The binder covered a largely nonpolar patch on a Halobacterial output domain-containing protein from Natrialbaceae, formed by a helix, the edge of a neighbouring strand and the adjoining loops. The binder was a nanobody (VHH) of 121 residues.

Target sequence, possibly one domain of the full protein: MHPALATALDRIAARKGCAPTALPPLYEAVDPEALAAVLESNPDVTVRFEYAGYRVVLGPGPDEVGVIDSRG

Starting nanobody: QVQLVESGGGLVQAGGSLRLSCAASGFTTPIEVTYWYRQAPGKEREWVAAIDMGSGSTRYADSVKGRFTISRDNAKNTVYLQMNSLKPEDTAVYYCNVEVAGRGGFILSYWGQGTQVTVSA

The two are predicted to dock like this:
Amino acid sequence: MHPALATALDRIAARKGCAPTALPPLYEAVDPEALAAVLESNPDVTVRFEYAGYRVVLGPGPDEVGVIDSRG
Amino acid sequence: QVQLVESGGGLVQAGGSLRLSCAASGFTTPIEVTYWYRQAPGKEREWVAAIDMGSGSTRYADSVKGRFTISRDNAKNTVYLQMNSLKPEDTAVYYCNVEVAGRGGFILSYWGQGTQVTVSA
Repeated sequence: MHPALATALDRIAARKGCAPTALPPLYEAVDPEALAAVLESNPDVTVRFEYAGYRVVLGPGPDEVGVIDSRG
Repeated sequence: QVQLVESGGGLVQAGGSLRLSCAASGFTTPIEVTYWYRQAPGKEREWVAAIDMGSGSTRYADSVKGRFTISRDNAKNTVYLQMNSLKPEDTAVYYCNVEVAGRGGFILSYWGQGTQVTVSA
């Protein structure tokens, strides 16, 4: 799993007050392998998706992670 | 390689008009939304306009509504910003920004290099 994606999942689990294993199946929202491939092959790209009621924004680079409550 | 190239900026008197272009190349999947942003010296980059590349639906910031028009030419893979009734406060670097669907349920975002617009009093 790409480090930025792992960080995002940890933050979502913390916000929901649950273990990461209790989160909805990630593959129902995104293809994690395709996402990792894009982030690794293009250091300047930003990616965005919706998951578990949050907008997740990754990149550029493995340390750039945003998790935004999309209910608003 | 994906590229976004803005052009059409320049110096214009207040009340004048300019048309900016954002030419896209190298994209293997369709661009879904194109935005224009601008950034004046010492200020944060601000959203100006958006066009949904599928439906053609447009949205504008209040500060430009009625004066600016975003449009597209899908055959040329180019988006335009027609700027009328220009004011000195429209002086900024204008950037195009595109969103492209990834093949895995996510959105990719890319920026152009910017084009300078200067409106003299």

Residues were numbered sequentially along each chain, not by an antibody convention. All structures and binding effects described here were computed, and none is an experimental result.

In the starting model, the binder's CDR3 loop ran alongside the target strand spanning T46 to F49 and reached over to the helix bearing A34, L35 and V38. Each round applied substitutions to the running best, initially the starting nanobody, and was compared with it.

## Round 1: positions 105, 106, 109 and 110

Four CDR3 substitutions, G to F at position 105, F to W at 106, S to D at 109 and Y to L at 110, together came out behind in the prediction. Binder F106 had nestled against target A34, L35, V38, V47 and F49, with G105 grazing A29, V30 and F49. Binder S109 had shared a backbone hydrogen bond with target T46, and Y110 had rested on V45. The variant could not be placed reliably. Larger side chains at 105 and 106 may have crowded the site, but no substitution was isolated.

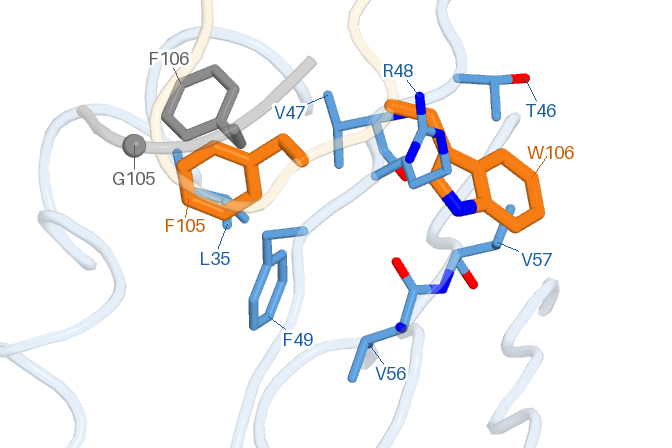
F to W at 106 and G to F at 105, overlaid on the earlier pose near target L35, V47 and F49, with old side chains gray, new ones orange and target residues blue. The close-ups each come from a single predicted structure, whose polar contacts are dashed; the text goes by what most predictions agree on, which may be fewer bonds.

## Round 2: positions 30, 33, 99 and 109

Computed binding went up with P to R at position 30, V to E at 33, E to D at 99 and S to N at 109, and this design became the running best. The two CDR1 positions, 30 and 33, had no stable contact with the target before or after. The shorter D99 preserved the binder's salt bridge to target R48, and N109 kept the backbone bond to T46. These unchanged contacts did not explain the gain.

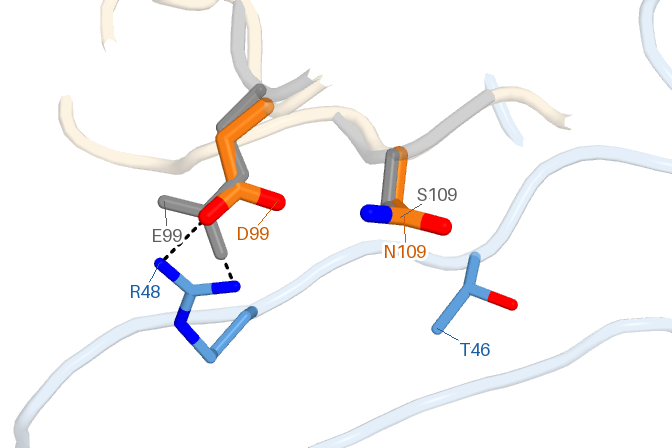
S to N at 109 and E to D at 99, with target T46 and R48.

## Round 3: positions 105, 107, 108 and 109

G to M at position 105, I to D at 107, L to A at 108 and N to S at 109 were predicted to weaken binding greatly. Binder I107 had bonded to the backbone of target R48 while also lying against that residue, and L108 had covered target V38 and V45. No dependable pose emerged. The set removed nonpolar bulk along the strand and added it at the glycine, and either could have contributed.

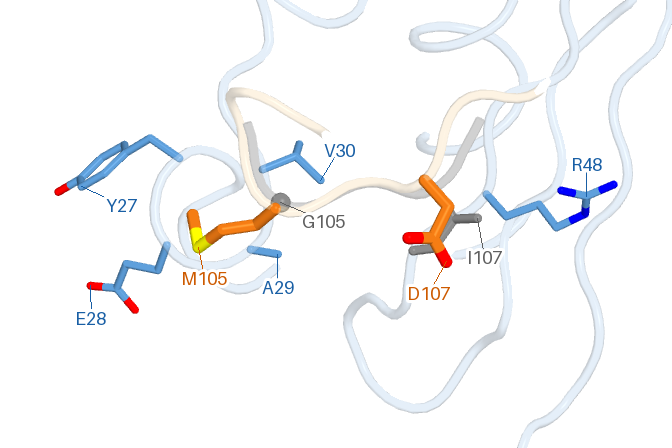
G to M at 105 and I to D at 107, with target A29, V30 and R48.

## Round 4: positions 103, 106, 108 and 109

A variant with R to Y at position 103, F to Y at 106, L to M at 108 and N to H at 109 fell far behind in the prediction. Binder R103 had only brushed target A34, whereas the other three residues had lined the main interface. The variant's placement was uncertain. A hydroxyl at 106 may have been costly in nonpolar surroundings, though its effect could not be separated from the rest.

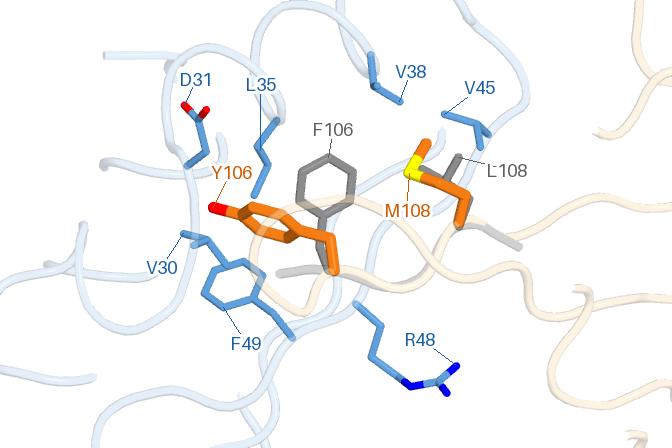
F to Y at 106 and L to M at 108, overlaid on the earlier pose near target L35, V38, V45 and F49.

## Round 5: position 99

D to R at position 99 was predicted to be deleterious. The salt bridge to target R48 gave way to two positive charges close together. Elsewhere, binder L108 gained contact with target V47, Y110 reached N42, and W111 formed a backbone hydrogen bond with D44. These additions apparently did not make up for the lost charge pairing.

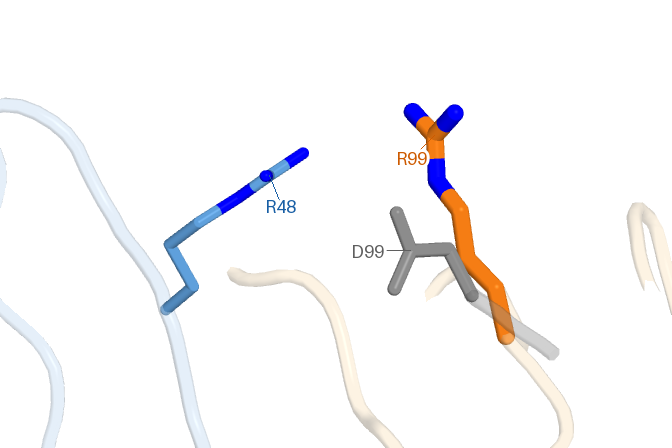
D to R at 99, with target R48.

## Round 6: position 104

With G to H at position 104, computed binding went down. Binder G104 had formed a backbone hydrogen bond with D31 in a target loop, and the variant had no trustworthy pose. Glycine can adopt backbone angles that other residues disfavor, which this part of CDR3 may have needed.

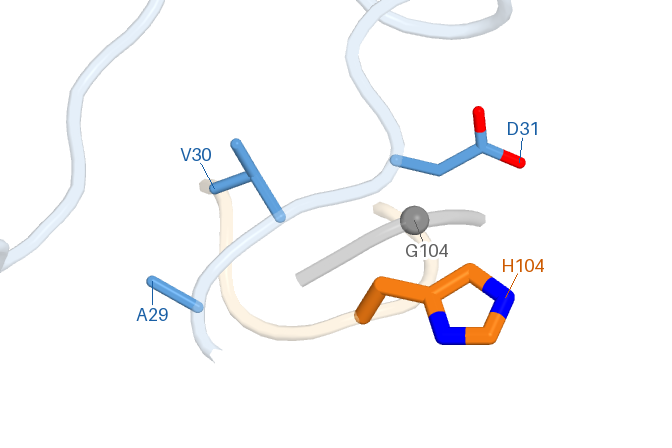
G to H at 104, with target A29, V30 and D31.

## Round 7: positions 108 and 109

L to E at position 108 and N to E at 109 came out ahead in the prediction and were carried forward. Binder E108 still lay against target V38 and V45, plausibly through the nonpolar stem of its side chain. E109 retained the backbone bond to target T46, and added packing against that residue and a salt bridge to R48. This round alone could not show which glutamate was responsible.

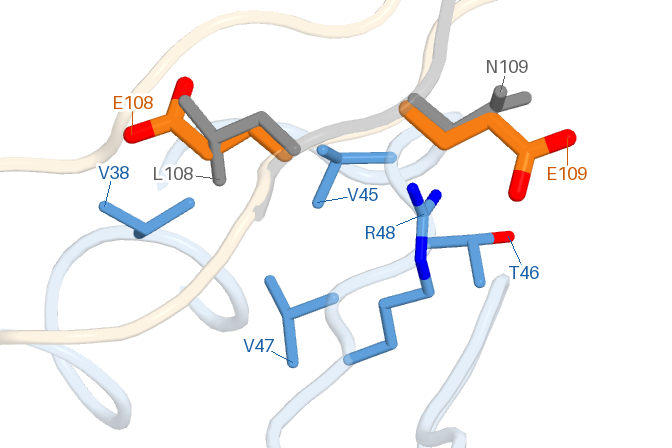
L to E at 108 and N to E at 109, with target V38, V45, T46 and R48.

## Round 8: position 109

Reverting E to N at position 109 was predicted to strengthen binding, giving a new running best. Binder N109 kept only the backbone bond to target T46, without the extra packing or the salt bridge to R48, so the contacts did not account for the result. This design differed from that of round 2 only at 108, which identified E108 as beneficial in the prediction. The salt bridge from 109 had evidently not been the source of the round 7 gain.

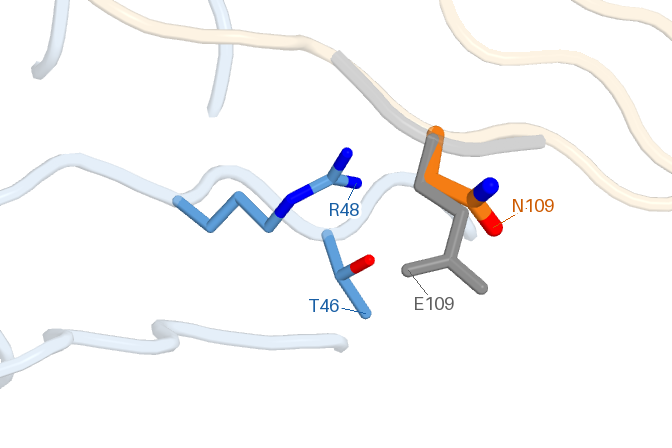
E to N at 109, with target T46 and R48.

## Round 9: positions 105 and 110

Computed binding dropped sharply with G to V at position 105 and Y to S at 110. In the running best, binder G105 lightly touched target A29, V30 and F49, and Y110 lay across N42 and V45. The variant did not settle into a credible pose. A branched residue may have strained the loop at 105, and serine would offer little of the tyrosine ring's surface.

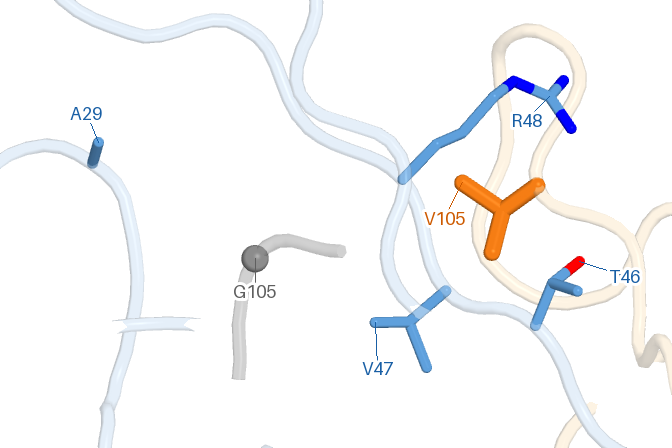
G to V at 105, overlaid on the earlier pose near target A29, T46, V47 and R48.

## Round 10: position 29

T to G at position 29 was predicted to be neutral and was not retained. This CDR1 position made no persistent contact with the target in either form, consistent with a site outside the interface.

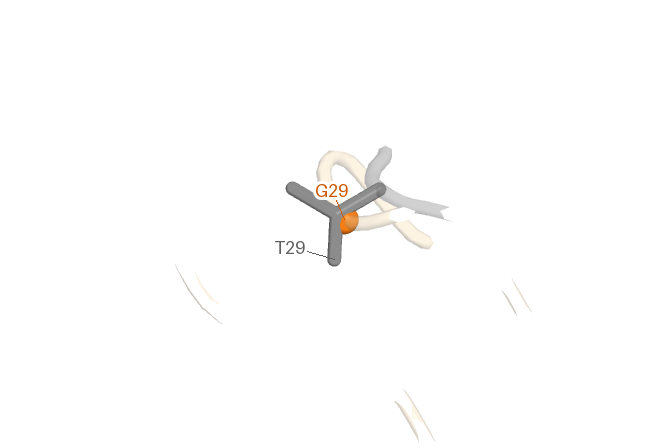
T to G at binder position 29, with no target residue near enough to be drawn.

## Round 11: positions 100, 107, 108 and 109

The combination of V to A at position 100, I to T at 107, E to L at 108 and N to D at 109 was predicted to be strongly deleterious. Binder V100 had made no lasting target contact, while I107, E108 and N109 had engaged target R48, V38 and T46, respectively. The variant could not be positioned with confidence. Undoing the favored E108 probably contributed, but the other substitutions may have mattered as well.

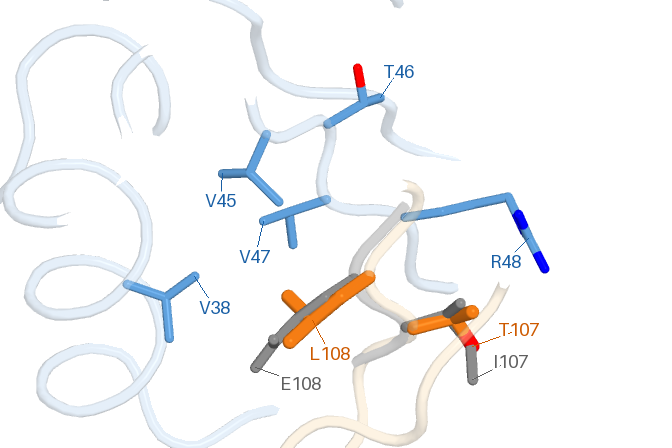
E to L at 108 and I to T at 107, with target V38, V45 and R48.

## Round 12: position 104

G to Y at position 104 came out behind in the prediction. Binder Y104 kept the backbone bond to target D31 and added packing against D31 and A34, so no lost contact at this position explained the decline. Together with round 6, the result suggested that glycine's conformational freedom was worth more here than a ring's added surface.

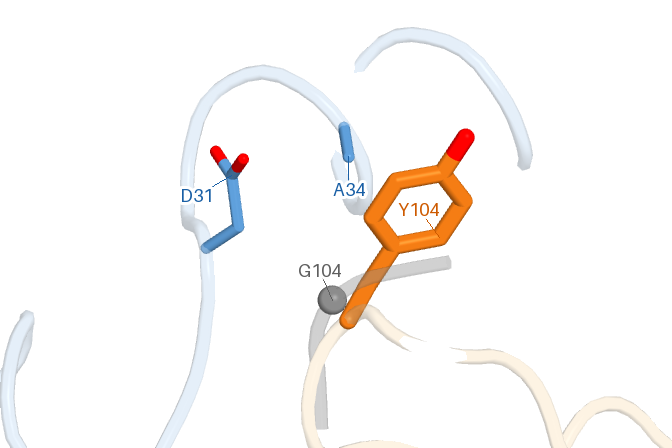
G to Y at 104, with target D31 and A34.

## Round 13: positions 104, 105, 107 and 110

G to R at position 104, G to D at 105, I to R at 107 and Y to V at 110 were predicted to weaken binding severely. No reliable pose remained to show the fate of the contacts with target D31, R48, N42 and V45. Possible causes included losing both binder glycines, shrinking the side chain at 110 and bringing a positive charge next to target R48.

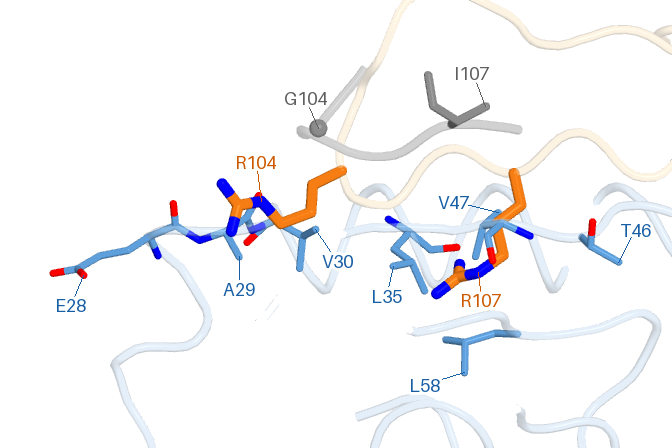
G to R at 104 and I to R at 107, overlaid on the earlier pose near target A29, V30, T46 and V47.

## Round 14: position 99

D to A at position 99 sent computed binding far down. Binder A99 had no stable target contact, and a new backbone bond between binder W111 and target D44 did not offset the missing salt bridge to R48. Alanine introduced no repulsion, so the lack of an acidic partner for R48 was the likely cost shared with round 5. The contacts did not establish why the drop was larger here.

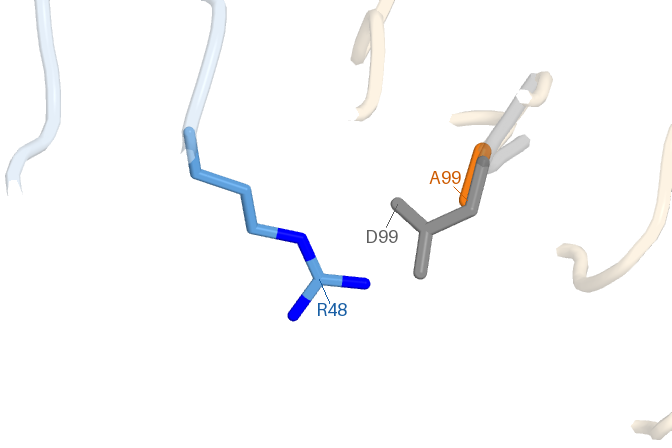
D to A at 99, with target R48.

## Round 15: positions 107 and 109

I to S at position 107 and N to G at 109 were together predicted to be deleterious. Both backbone bonds to the target strand survived, but S107 no longer packed against target R48, and binder Y110 lost contact with N42. Binder Y35 gained packing on R48 and binder Y37 a hydrogen bond to it, while binder R59 came close to the like-charged target R55. Backbone pairing alone therefore seemed insufficient to sustain the predicted binding.

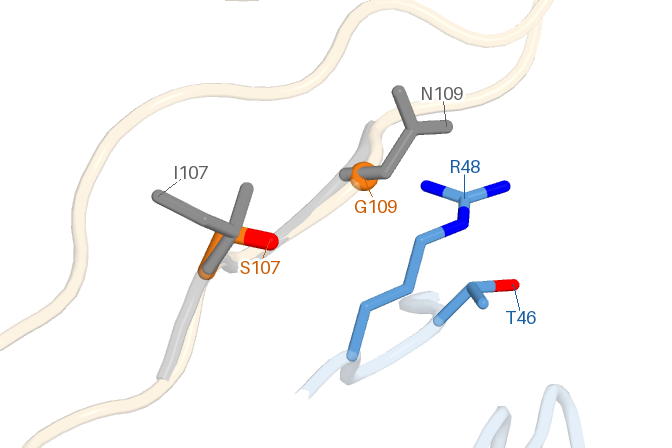
I to S at 107 and N to G at 109, with target T46 and R48.

## Round 16: positions 103 and 107

The prediction placed R to L at position 103 with I to Q at 107 behind the running best. Binder L103, like the arginine, only skimmed target A34. Q107 kept the backbone bond to target R48 but exchanged packing for a further hydrogen bond, and binder F106 lost a contact that the running best made with target V30. The polar interaction may have been a poor substitute for nonpolar contact, although 107 was not changed alone.

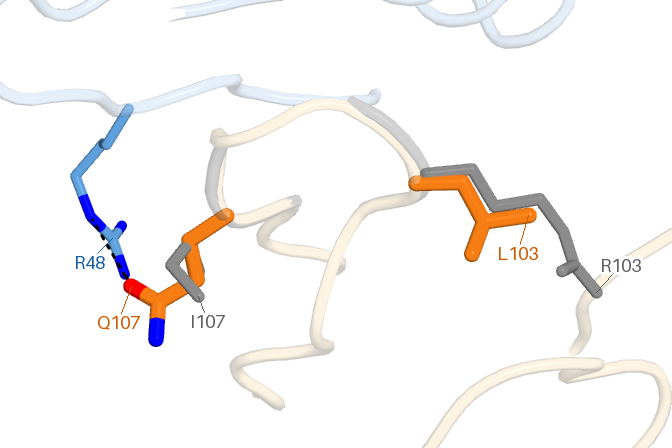
I to Q at 107 and R to L at 103, with target R48.

## Round 17: position 107

I to D at position 107 came out far behind in the prediction. Binder D107 retained the backbone bond to target R48 but lost the packing, and formed no salt bridge despite its opposite charge. This single substitution suggested that the position needed a sizeable nonpolar side chain, probably to lie along the hydrocarbon portion of the arginine.

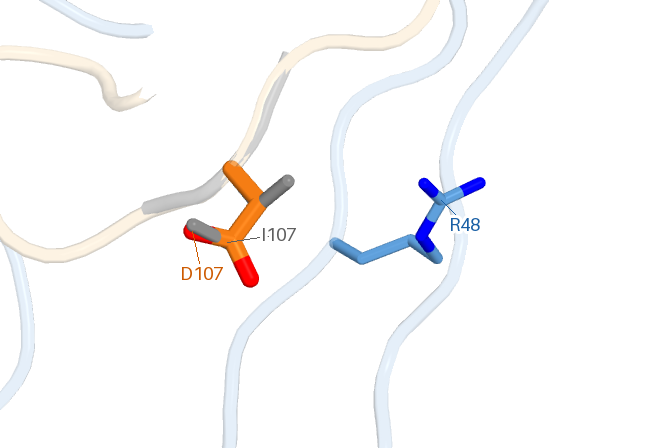
I to D at 107, with target R48.

## Round 18: positions 55, 107, 108 and 109

Computed binding fell steeply with S to G at position 55, I to T at 107, E to L at 108 and N to E at 109. Position 55, in CDR2, had no steady contact either way. Binder T107 kept its backbone bond and a smaller side chain against target R48, L108 covered V38 and V45, and E109 regained its packing on T46 and salt bridge to R48. However, binder F106 lost target V30 and Y110 lost N42. The set also restored residues disfavored at 108 and 109 in rounds 7 and 8, so several causes were plausible.

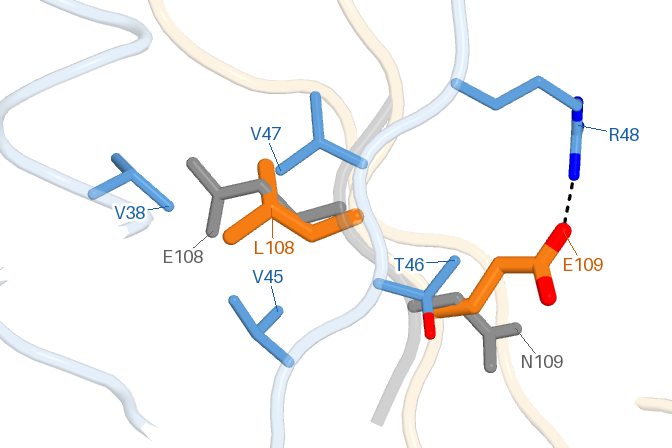
E to L at 108 and N to E at 109, with target V38, V45, T46 and R48.

## The resulting design

The overall best was the design from round 8, which came out far ahead of the start in the prediction and had a confidently modelled interface. It carried P to R at position 30, V to E at 33, E to D at 99, L to E at 108 and S to N at 109.

Final nanobody: QVQLVESGGGLVQAGGSLRLSCAASGFTTRIEETYWYRQAPGKEREWVAAIDMGSGSTRYADSVKGRFTISRDNAKNTVYLQMNSLKPEDTAVYYCNVDVAGRGGFIENYWGQGTQVTVSA

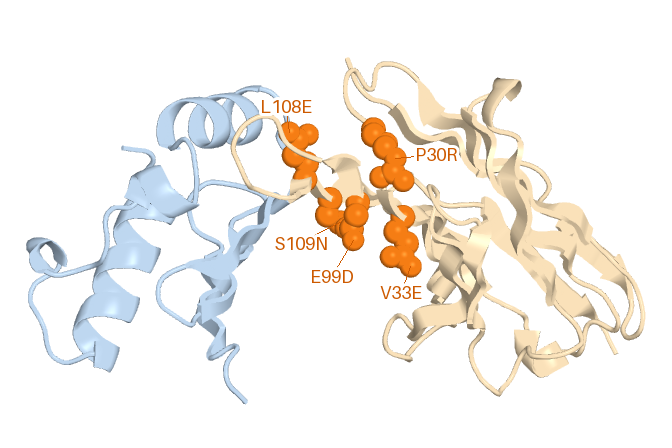
The whole final complex, with the target pale blue, the binder pale orange and side chains that differ from the start as orange spheres.

## What the predictions favored

The predictions favored a CDR3 paired with the target strand through backbone hydrogen bonds, from binder 107 to target R48 and from binder 109 to T46. Target R48 was best served by an acidic residue at binder position 99 and a nonpolar isoleucine at 107. At 109, neutral asparagine was preferred to glutamate. At 108, glutamate resting on target V38 was preferred to leucine, for reasons the contacts left unclear.

Binder F106 filled the nonpolar patch of target V30, A34, L35, V38, V47 and F49, and Y110 covered N42 and V45. Glycine was favored at 104, whose backbone bonded to target D31, and remained at 105. Every variant altering 105, 106 or 110 lost predicted binding, although none of these positions was tested alone.

The predictions argued against removing or reversing the charge at 99, placing bulky rings at 104, and putting aspartate, or probably other polar residues, at 107. They also argued against judging a substitution by added contacts alone, since a salt bridge from 109 and extra packing from 104 both accompanied weaker computed binding.